Mutating a minibinder against an isochorismatase-like protein

The target is an isochorismatase-like domain-containing protein.

Target sequence: MNESFDLLTPARCCLMVIDPQERLMVAIHKAERVVRNTRLLIHCARAVGMAIVATTQYRKGLGPFVPELAELLQGEPCADKTEFNAMANPAVQQMLTRLPPAVDTFILAGAETHICIYQTAMGIRQAGLTPWIVADAISSRHERNAELALDRMRSLGMAVGPTEMAVYELLYRAGTPAFKAMLPHLK

Starting binder: MRKLTEKEFVAIIDKLQRQIQVVEDKIQAIEDSGSDSAAARARLRELRAELRGLQKEFFRVKRNYRNQ

The two are predicted to dock like this:
Amino acid sequence: MNESFDLLTPARCCLMVIDPQERLMVAIHKAERVVRNTRLLIHCARAVGMAIVATTQYRKGLGPFVPELAELLQGEPCADKTEFNAMANPAVQQMLTRLPPAVDTFILAGAETHICIYQTAMGIRQAGLTPWIVADAISSRHERNAELALDRMRSLGMAVGPTEMAVYELLYRAGTPAFKAMLPHLK
Amino acid sequence: MRKLTEKEFVAIIDKLQRQIQVVEDKIQAIEDSGSDSAAARARLRELRAELRGLQKEFFRVKRNYRNQ
């Protein structure tokens, strides 16, 4: 079955929060938007019971996660890497092998769109899994690089959409406990 | 070639996850011991090679199931 035509479901998805570190994010175009939308995705994942994993890039040099995300990511699996393609990192692979068997779709947020996000999306495709690119939850130091990377990922047939599209697919319907838990964050 | 059912797929993945956990635990135990002997280093190389093989099989099974 071609999974690219199905709506997102919590049981088949994992949120990958990639490298939203203090020393990197100070240089990222629209960093506040990336952080805000990544927080929304994390809240959604918890409300619907979706898995979360996170990465840092060379934490010694780029520092910890920005505080607003570090707070929410406490207790979630996290791996430090020097590879740009997170799928090439053994500790990241280890985190992924611990996910429920049904997980085959990886929702990507963080930075940089044209480096770690792009290469990890390619790595996910090469592993036979599905990337889902949250266009307004990713960015780069220069807007042009992010735009060109998004164009390439779209041309390769990857799923690309805004944060709210992914959130509402995962929530599925209004009036559920998960939807009610999300309302304060959606306003 | 006969396609895997969802039940068969889940069973195969569950077995691989258990095998991966066993190898990871063995690696962790050596790392926690703090040993840096030649024997410890050789054992870690062996376990890490085994782990890489299991991870490769894990992703191969997932890929084949998706594409069947």

All structures and binding effects described here are computed predictions, and none has been measured.

Problem: Is the binder improved by mutating alanine 11 to lysine, phenylalanine 58 to asparagine and asparagine 67 to glutamate? Of these, only Phe58 has a steady contact, resting against target Thr97.

Solution: It appears not; predicted binding is far worse, with no reliable bound structure. Losing the ring against Thr97 is a plausible cause, though the mutations are not tested separately.

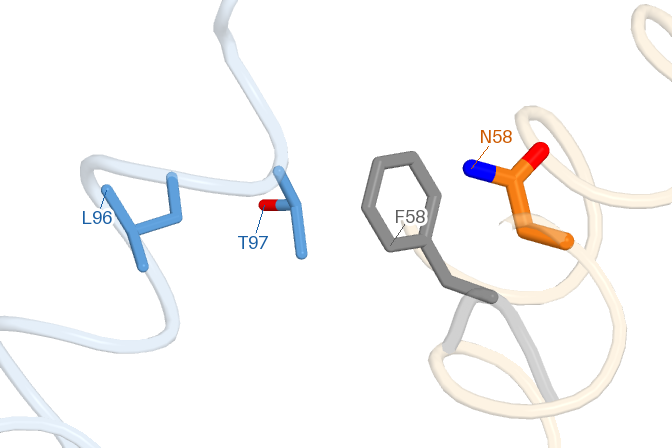
Phenylalanine 58 (gray) to asparagine (orange), with target Leu96 and Thr97 in blue. These views use one predicted model apiece and draw its polar contacts as dashes; the text goes by what most predictions agree on, which may be fewer bonds.

Problem: Will mutating glutamine 17 to tyrosine, phenylalanine 59 to serine and arginine 66 to methionine weaken predicted binding? Gln17 hydrogen-bonds to the target backbone at Thr97 and Leu99. Phe59 covers target Gln93, Leu96, Thr97 and Leu129, while Arg66 hydrogen-bonds to target Gly128, Leu129 and Thr130.

Solution: Yes, the variant is predicted to bind far worse than the start and cannot be placed with confidence. Stripping away both hydrophobic packing and hydrogen bonds probably leaves too little to hold it.

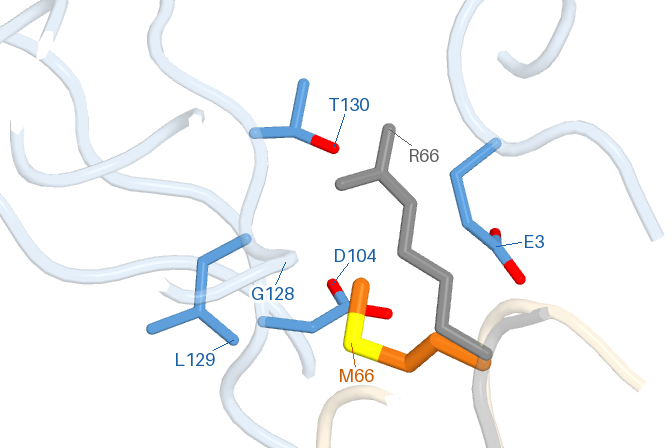
Arginine 66 to methionine, overlaid on the earlier pose near target Asp104, Gly128, Leu129 and Thr130.

Problem: Is glutamine 55 to phenylalanine expected to leave the target more firmly bound? Gln55, on the binder's second helix, only grazes target Pro90, Gln93, Gln94 and Thr97.

Solution: Yes, more firmly in the model, making this the best design so far. The ring lies against target Gln93, Gln94 and Thr97. That broader contact apparently outweighs a lost hydrogen bond between binder Arg66 and target Leu129.

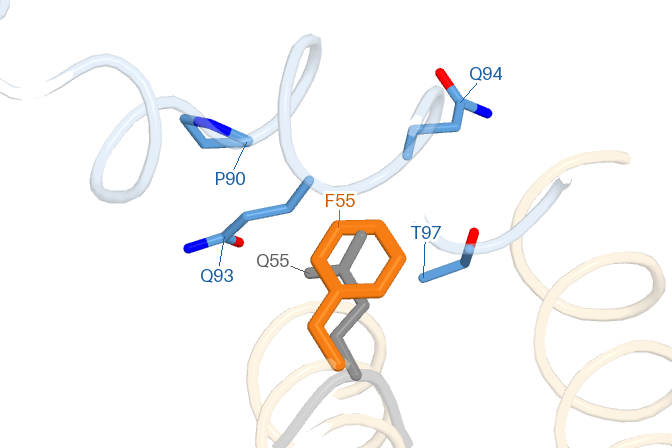
Glutamine 55 to phenylalanine, beside target Pro90, Gln93, Gln94 and Thr97.

Problem: Does glutamine 17 to asparagine tighten or loosen modelled binding? Gln17 reaches from the binder's first helix to the backbone of target Thr97 and Leu99.

Solution: Predicted binding loosens. Asn17 keeps the hydrogen bond to Thr97 but loses Leu99, probably because it is a carbon shorter.

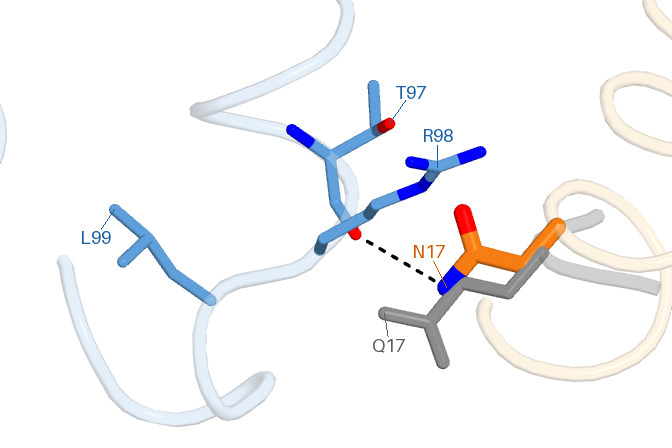
Glutamine 17 to asparagine, with target Thr97, Arg98 and Leu99.

Problem: Do glutamate 24 to tyrosine and arginine 52 to glutamine push computed affinity up or down? Glu24 hydrogen-bonds to target Gln94 and forms a salt bridge with target Arg98. Arg52 has no lasting contact.

Solution: Up, by prediction, and both mutations carry forward. The binder shifts, laying Tyr24 over target Pro90, Ala91 and Gln94, while Gln52 brushes target Gln93. Binder Gln21 and Arg48 gain contacts as Ile13, Gln17 and Phe55 lose some. The new aromatic packing may help, but neither mutation is isolated.

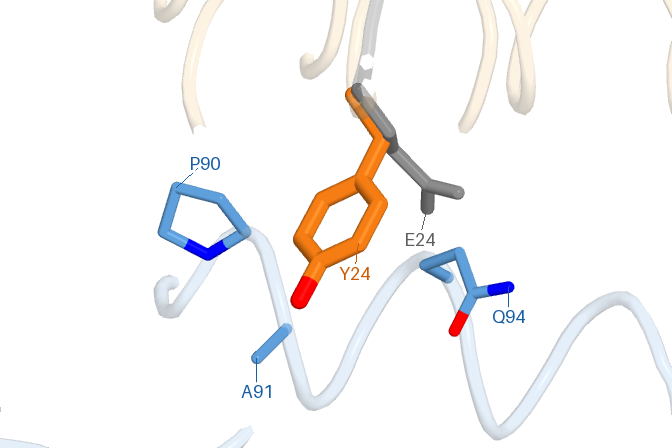
Glutamate 24 to tyrosine near target Pro90, Ala91 and Gln94, with the old binder overlaid on the new pose.

Problem: Is binding expected to suffer with glutamine 52 to leucine, phenylalanine 58 to tyrosine and arginine 63 to lysine? Gln52 brushes target Gln93, Phe58 rests on target Thr97, and Arg63 touches target Gly128 while hydrogen-bonding to the neighboring Ala127 backbone.

Solution: No, predicted binding improves, giving a new best design so far. Tyr58 keeps the Thr97 packing and adds a hydrogen bond to that residue's backbone. Leu52 and Lys63 make only glancing contacts, so the hydroxyl is an attractive but unproven explanation.

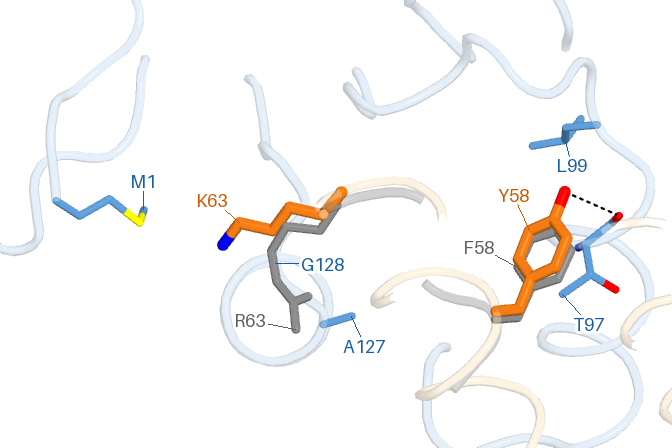
Phenylalanine 58 to tyrosine and arginine 63 to lysine, near target Thr97, Ala127 and Gly128.

Problem: Is the binder improved by aspartate 14 to arginine, isoleucine 20 to glutamine and leucine 52 to glutamine? Asp14 has no steady partner, Ile20 sits against target Thr97, and Leu52 grazes target Gln93.

Solution: It appears not; computed binding worsens, even though Gln20 hydrogen-bonds to Thr97 and Gln52 to Gln93. Polar groups must shed water to pair up, and these bonds may not repay that cost.

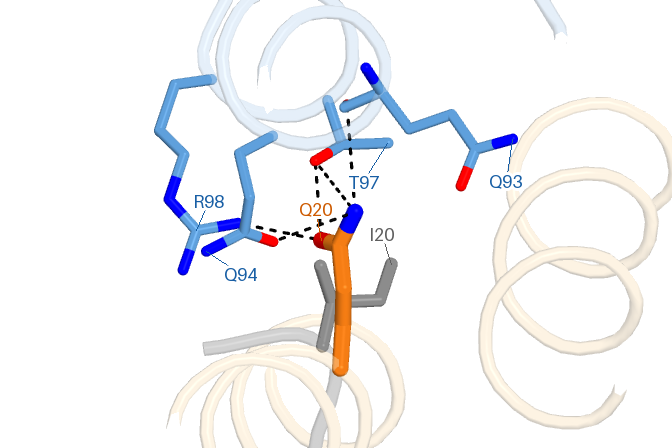
Isoleucine 20 to glutamine, with target Gln93, Gln94, Thr97 and Arg98.

Problem: Is a variant with leucine 52 to isoleucine and arginine 66 to histidine predicted to bind worse? Leu52 skims target Gln93. Arg66 now forms a salt bridge with target Asp104, although it also lies near the like-charged target Arg12.

Solution: Yes, far worse in the prediction. His66 touches Asp104 without a salt bridge, and Ile52 has no steady contact. Histidine is shorter and mostly uncharged, so the lost charge pairing is the likelier cause.

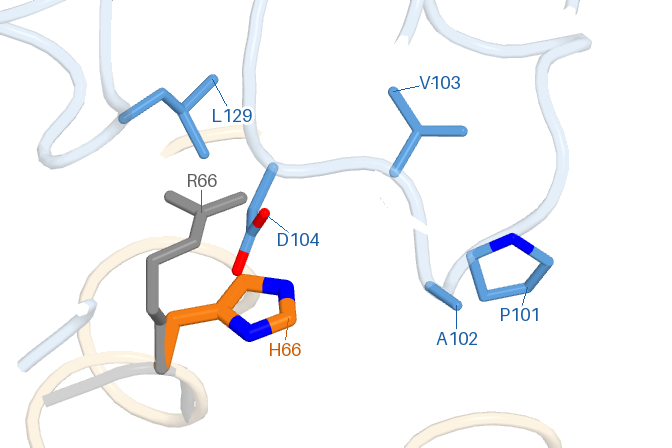
Arginine 66 to histidine near target Pro101, Asp104 and Leu129, with the old binder overlaid on the new pose.

Problem: Is the target expected to be held more firmly after isoleucine 20 to lysine, isoleucine 27 to leucine and leucine 52 to phenylalanine? The original residues touch target Thr97, Pro90 and, faintly, Gln93, respectively.

Solution: No, the modelled hold is far weaker. Lys20 moves to target Gln93, Leu27 scarcely reaches target Pro90, and Phe52 settles on target Gln126 and Ala127. Binder Lys62 also loses its hydrogen bond to target Val103. The new packing seems a poor trade for the old contacts.

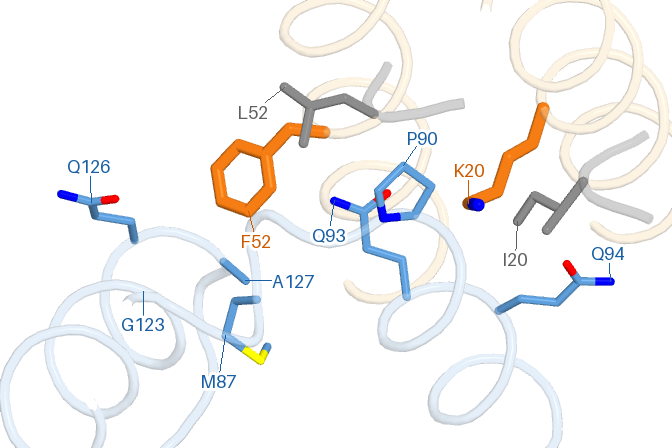
Isoleucine 20 to lysine and leucine 52 to phenylalanine, near target Gln93, Gln126 and Ala127.

Problem: Does asparagine 67 to glutamine make predicted binding tighter or looser? Asn67 sits near the binder's end, with no steady target contact.

Solution: Neither; it is expected to bind about as well, and the mutation is not kept. Gln67 just reaches target Glu3, probably too lightly to matter.

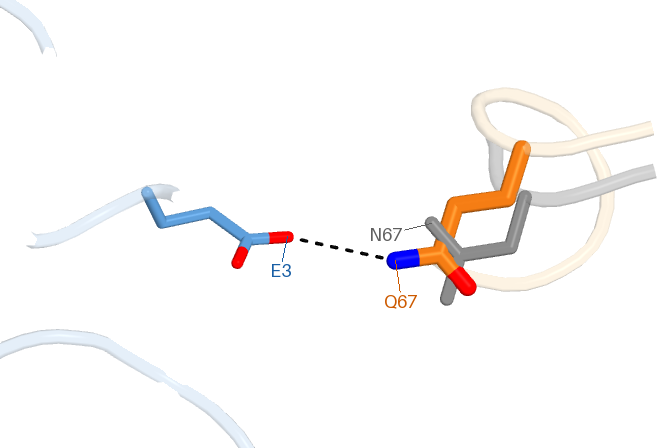
Asparagine 67 to glutamine, with target Glu3.

Problem: Which way does modelled affinity move with leucine 51 to glutamine, phenylalanine 55 to isoleucine and tyrosine 58 to glutamine? Leu51 touches target Pro90, Phe55 now nestles among target Met87, Gln93, Leu96 and Thr97, and Tyr58 grips target Thr97.

Solution: Sharply down, by prediction. The binder shifts, Ile55 retains only Gln93, and Gln58 hardly touches the target. Gln51 hydrogen-bonds to the backbone of target Ala88, but binder Gln17 and Ile20 let go of Thr97. Removing both rings likely undermines the center of the interface.

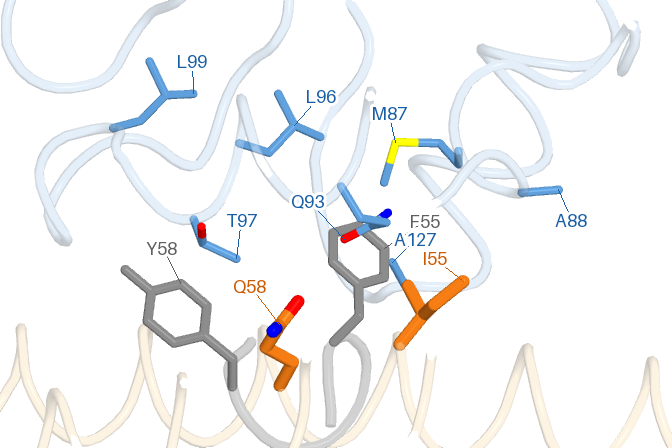
Phenylalanine 55 to isoleucine and tyrosine 58 to glutamine, near target Met87, Gln93, Leu96 and Thr97.

Problem: Is a variant with tyrosine 24 to glutamate and tyrosine 58 to phenylalanine expected to be worse than the best design so far? Tyr24 covers target Pro90, Ala91 and Gln94, and Tyr58 hydrogen-bonds to the target backbone at Thr97.

Solution: Yes, it is predicted to be worse. In a shifted pose, Glu24 regains target Gln94 and Arg98, and the binder gains packing on target Pro101 while losing it on Pro90. Phe58 still touches Thr97 but cannot make the hydrogen bond, which may explain part of the loss.

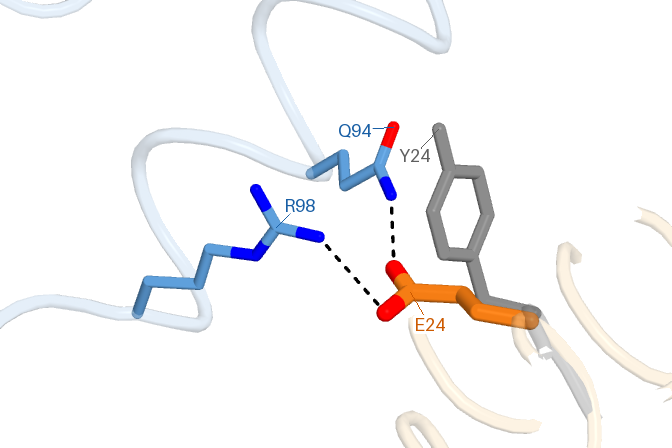
Tyrosine 24 to glutamate near target Gln94 and Arg98, with the old binder overlaid on the new pose.

Problem: Is the binder improved by aspartate 14 to arginine alone? Asp14 makes no lasting contact with the target.

Solution: It appears not; predicted binding is about the same, and Asp14 stays. Arg14 finds no partner either, which probably explains why reversing the charge matters so little.

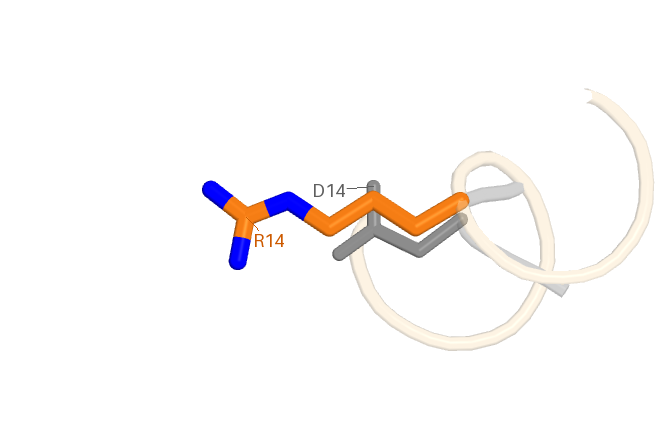
Aspartate 14 to arginine, with no target residue close enough to draw.

Problem: Will valine 10 to threonine, tyrosine 24 to glutamate and leucine 52 to glutamine weaken predicted binding? Val10 currently has no steady contact, Tyr24 lies over target Pro90, Ala91 and Gln94, and Leu52 grazes target Gln93.

Solution: Yes, computed binding is weaker. The pose shifts and Glu24 again pairs with target Gln94 and Arg98. Thr10 brushes target Pro101, and Gln52 meets target Pro90 as binder Arg48 and Leu51 leave it. Polar side chains may be poor partners for these prolines.

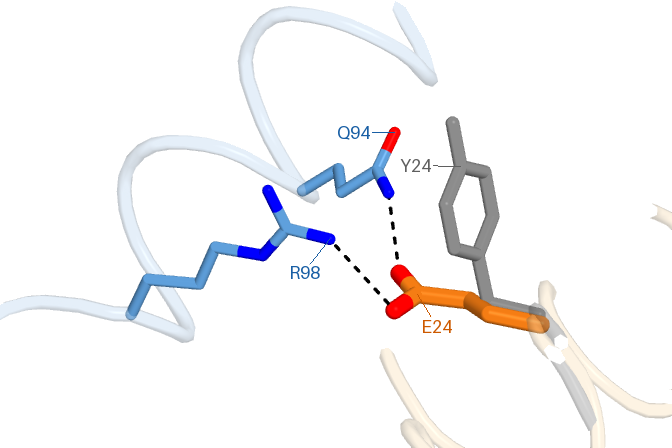
Tyrosine 24 to glutamate beside target Gln94 and Arg98, with the earlier binder superimposed on the new pose.

Problem: Is phenylalanine 55 to tyrosine expected to give a firmer hold? Phe55 sits among target Met87, Gln93, Leu96 and Thr97.

Solution: No, the predicted hold is far weaker, and Tyr55 keeps only Gln93. The sole difference is a hydroxyl, which probably finds neither room nor a partner beside the nonpolar Met87 and Leu96.

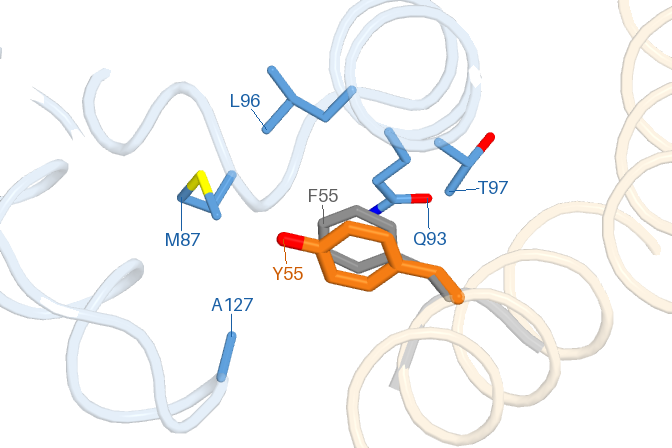
Phenylalanine 55 to tyrosine, with target Met87, Gln93, Leu96 and Thr97.

Problem: Is computed binding tighter or looser with phenylalanine 59 to arginine? Phe59 presses against target Leu96 and Leu129.

Solution: Far looser in the model, with no dependable bound arrangement. Burying a charge against leucines is likely too costly.

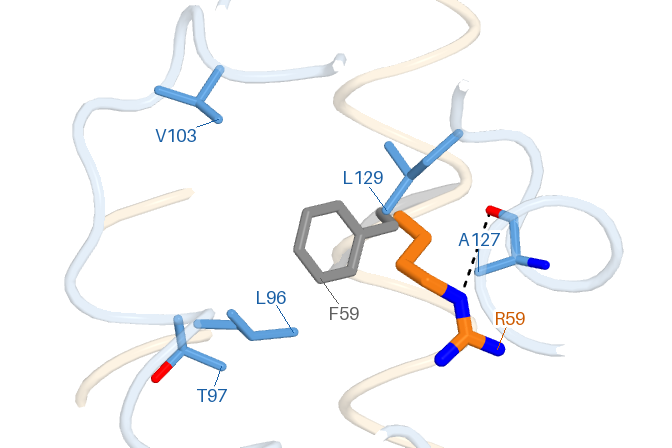
Phenylalanine 59 to arginine, near target Leu96, Val103 and Leu129.

Problem: Do aspartate 14 to arginine, isoleucine 20 to glutamine and tyrosine 24 to glutamate push modelled affinity up or down? Asp14 has no steady partner, Ile20 touches target Thr97, and Tyr24 covers target Pro90, Ala91 and Gln94.

Solution: Up, by prediction, and all three are kept. Gln20 hydrogen-bonds to target Thr97, and Glu24 pairs with target Gln94 and Arg98. The binder shifts so that its Phe9, Val10, Ile13 and Arg14 gather on target Pro101, while Arg48 and Leu51 leave target Pro90. Each mutation has appeared before without a gain, so context seems to matter. Glu24 may favor a pose that suits Arg14 and Gln20, and this variant retains both Leu52 and Tyr58, unlike the losing variants that introduce Gln20 or Glu24.

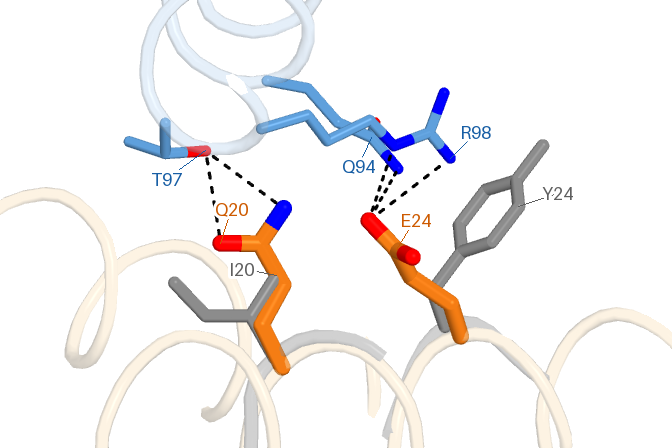
Tyrosine 24 to glutamate and isoleucine 20 to glutamine near target Gln94, Thr97 and Arg98, with the old binder overlaid on the new pose.

That variant is the best overall, with a confidently modelled interface and far better predicted binding than the start. Its new residues are Arg14, Gln20, Leu52, Phe55, Tyr58 and Lys63.

Final binder: MRKLTEKEFVAIIRKLQRQQQVVEDKIQAIEDSGSDSAAARARLRELRAELLGLFKEYFRVKKNYRNQ

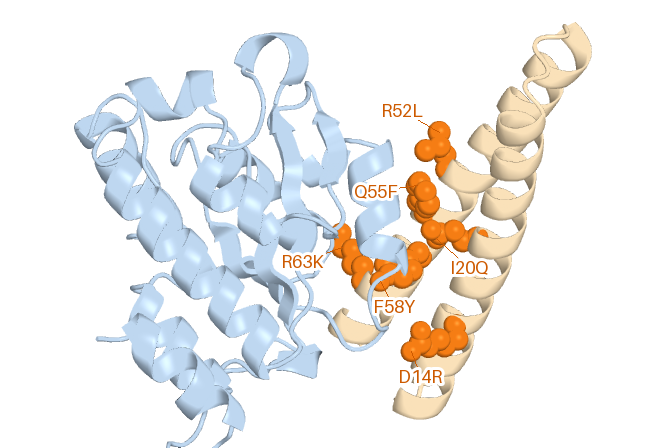
The final complex, with the target pale blue, the binder pale orange and side chains that differ from the start as orange spheres.

The predictions favor aromatic rings on the binder's second helix, facing target Gln93, Leu96 and Thr97. Phenylalanine at binder positions 55 and 59 has the clearest support. Tyrosine suits position 58, where it can reach the target backbone, though that evidence comes from combined mutations.

Around this core, they favor long polar side chains on the binder: Gln17 and Lys62 for the target backbone, and Arg66 for target Asp104. Gln20 and Glu24 do well in combination with Arg14, in a pose that packs the first helix against target Pro101 and Leu52 against target Pro90.

The predictions argue against a hydroxyl on the ring at binder position 55, a positive charge at 59 and a shorter side chain at 17. Variants that lose the ring at 58 or the arginine at 66 also fare badly, although always alongside other mutations. An added hydrogen bond is no guarantee of a predicted gain, especially when it replaces a nonpolar side chain.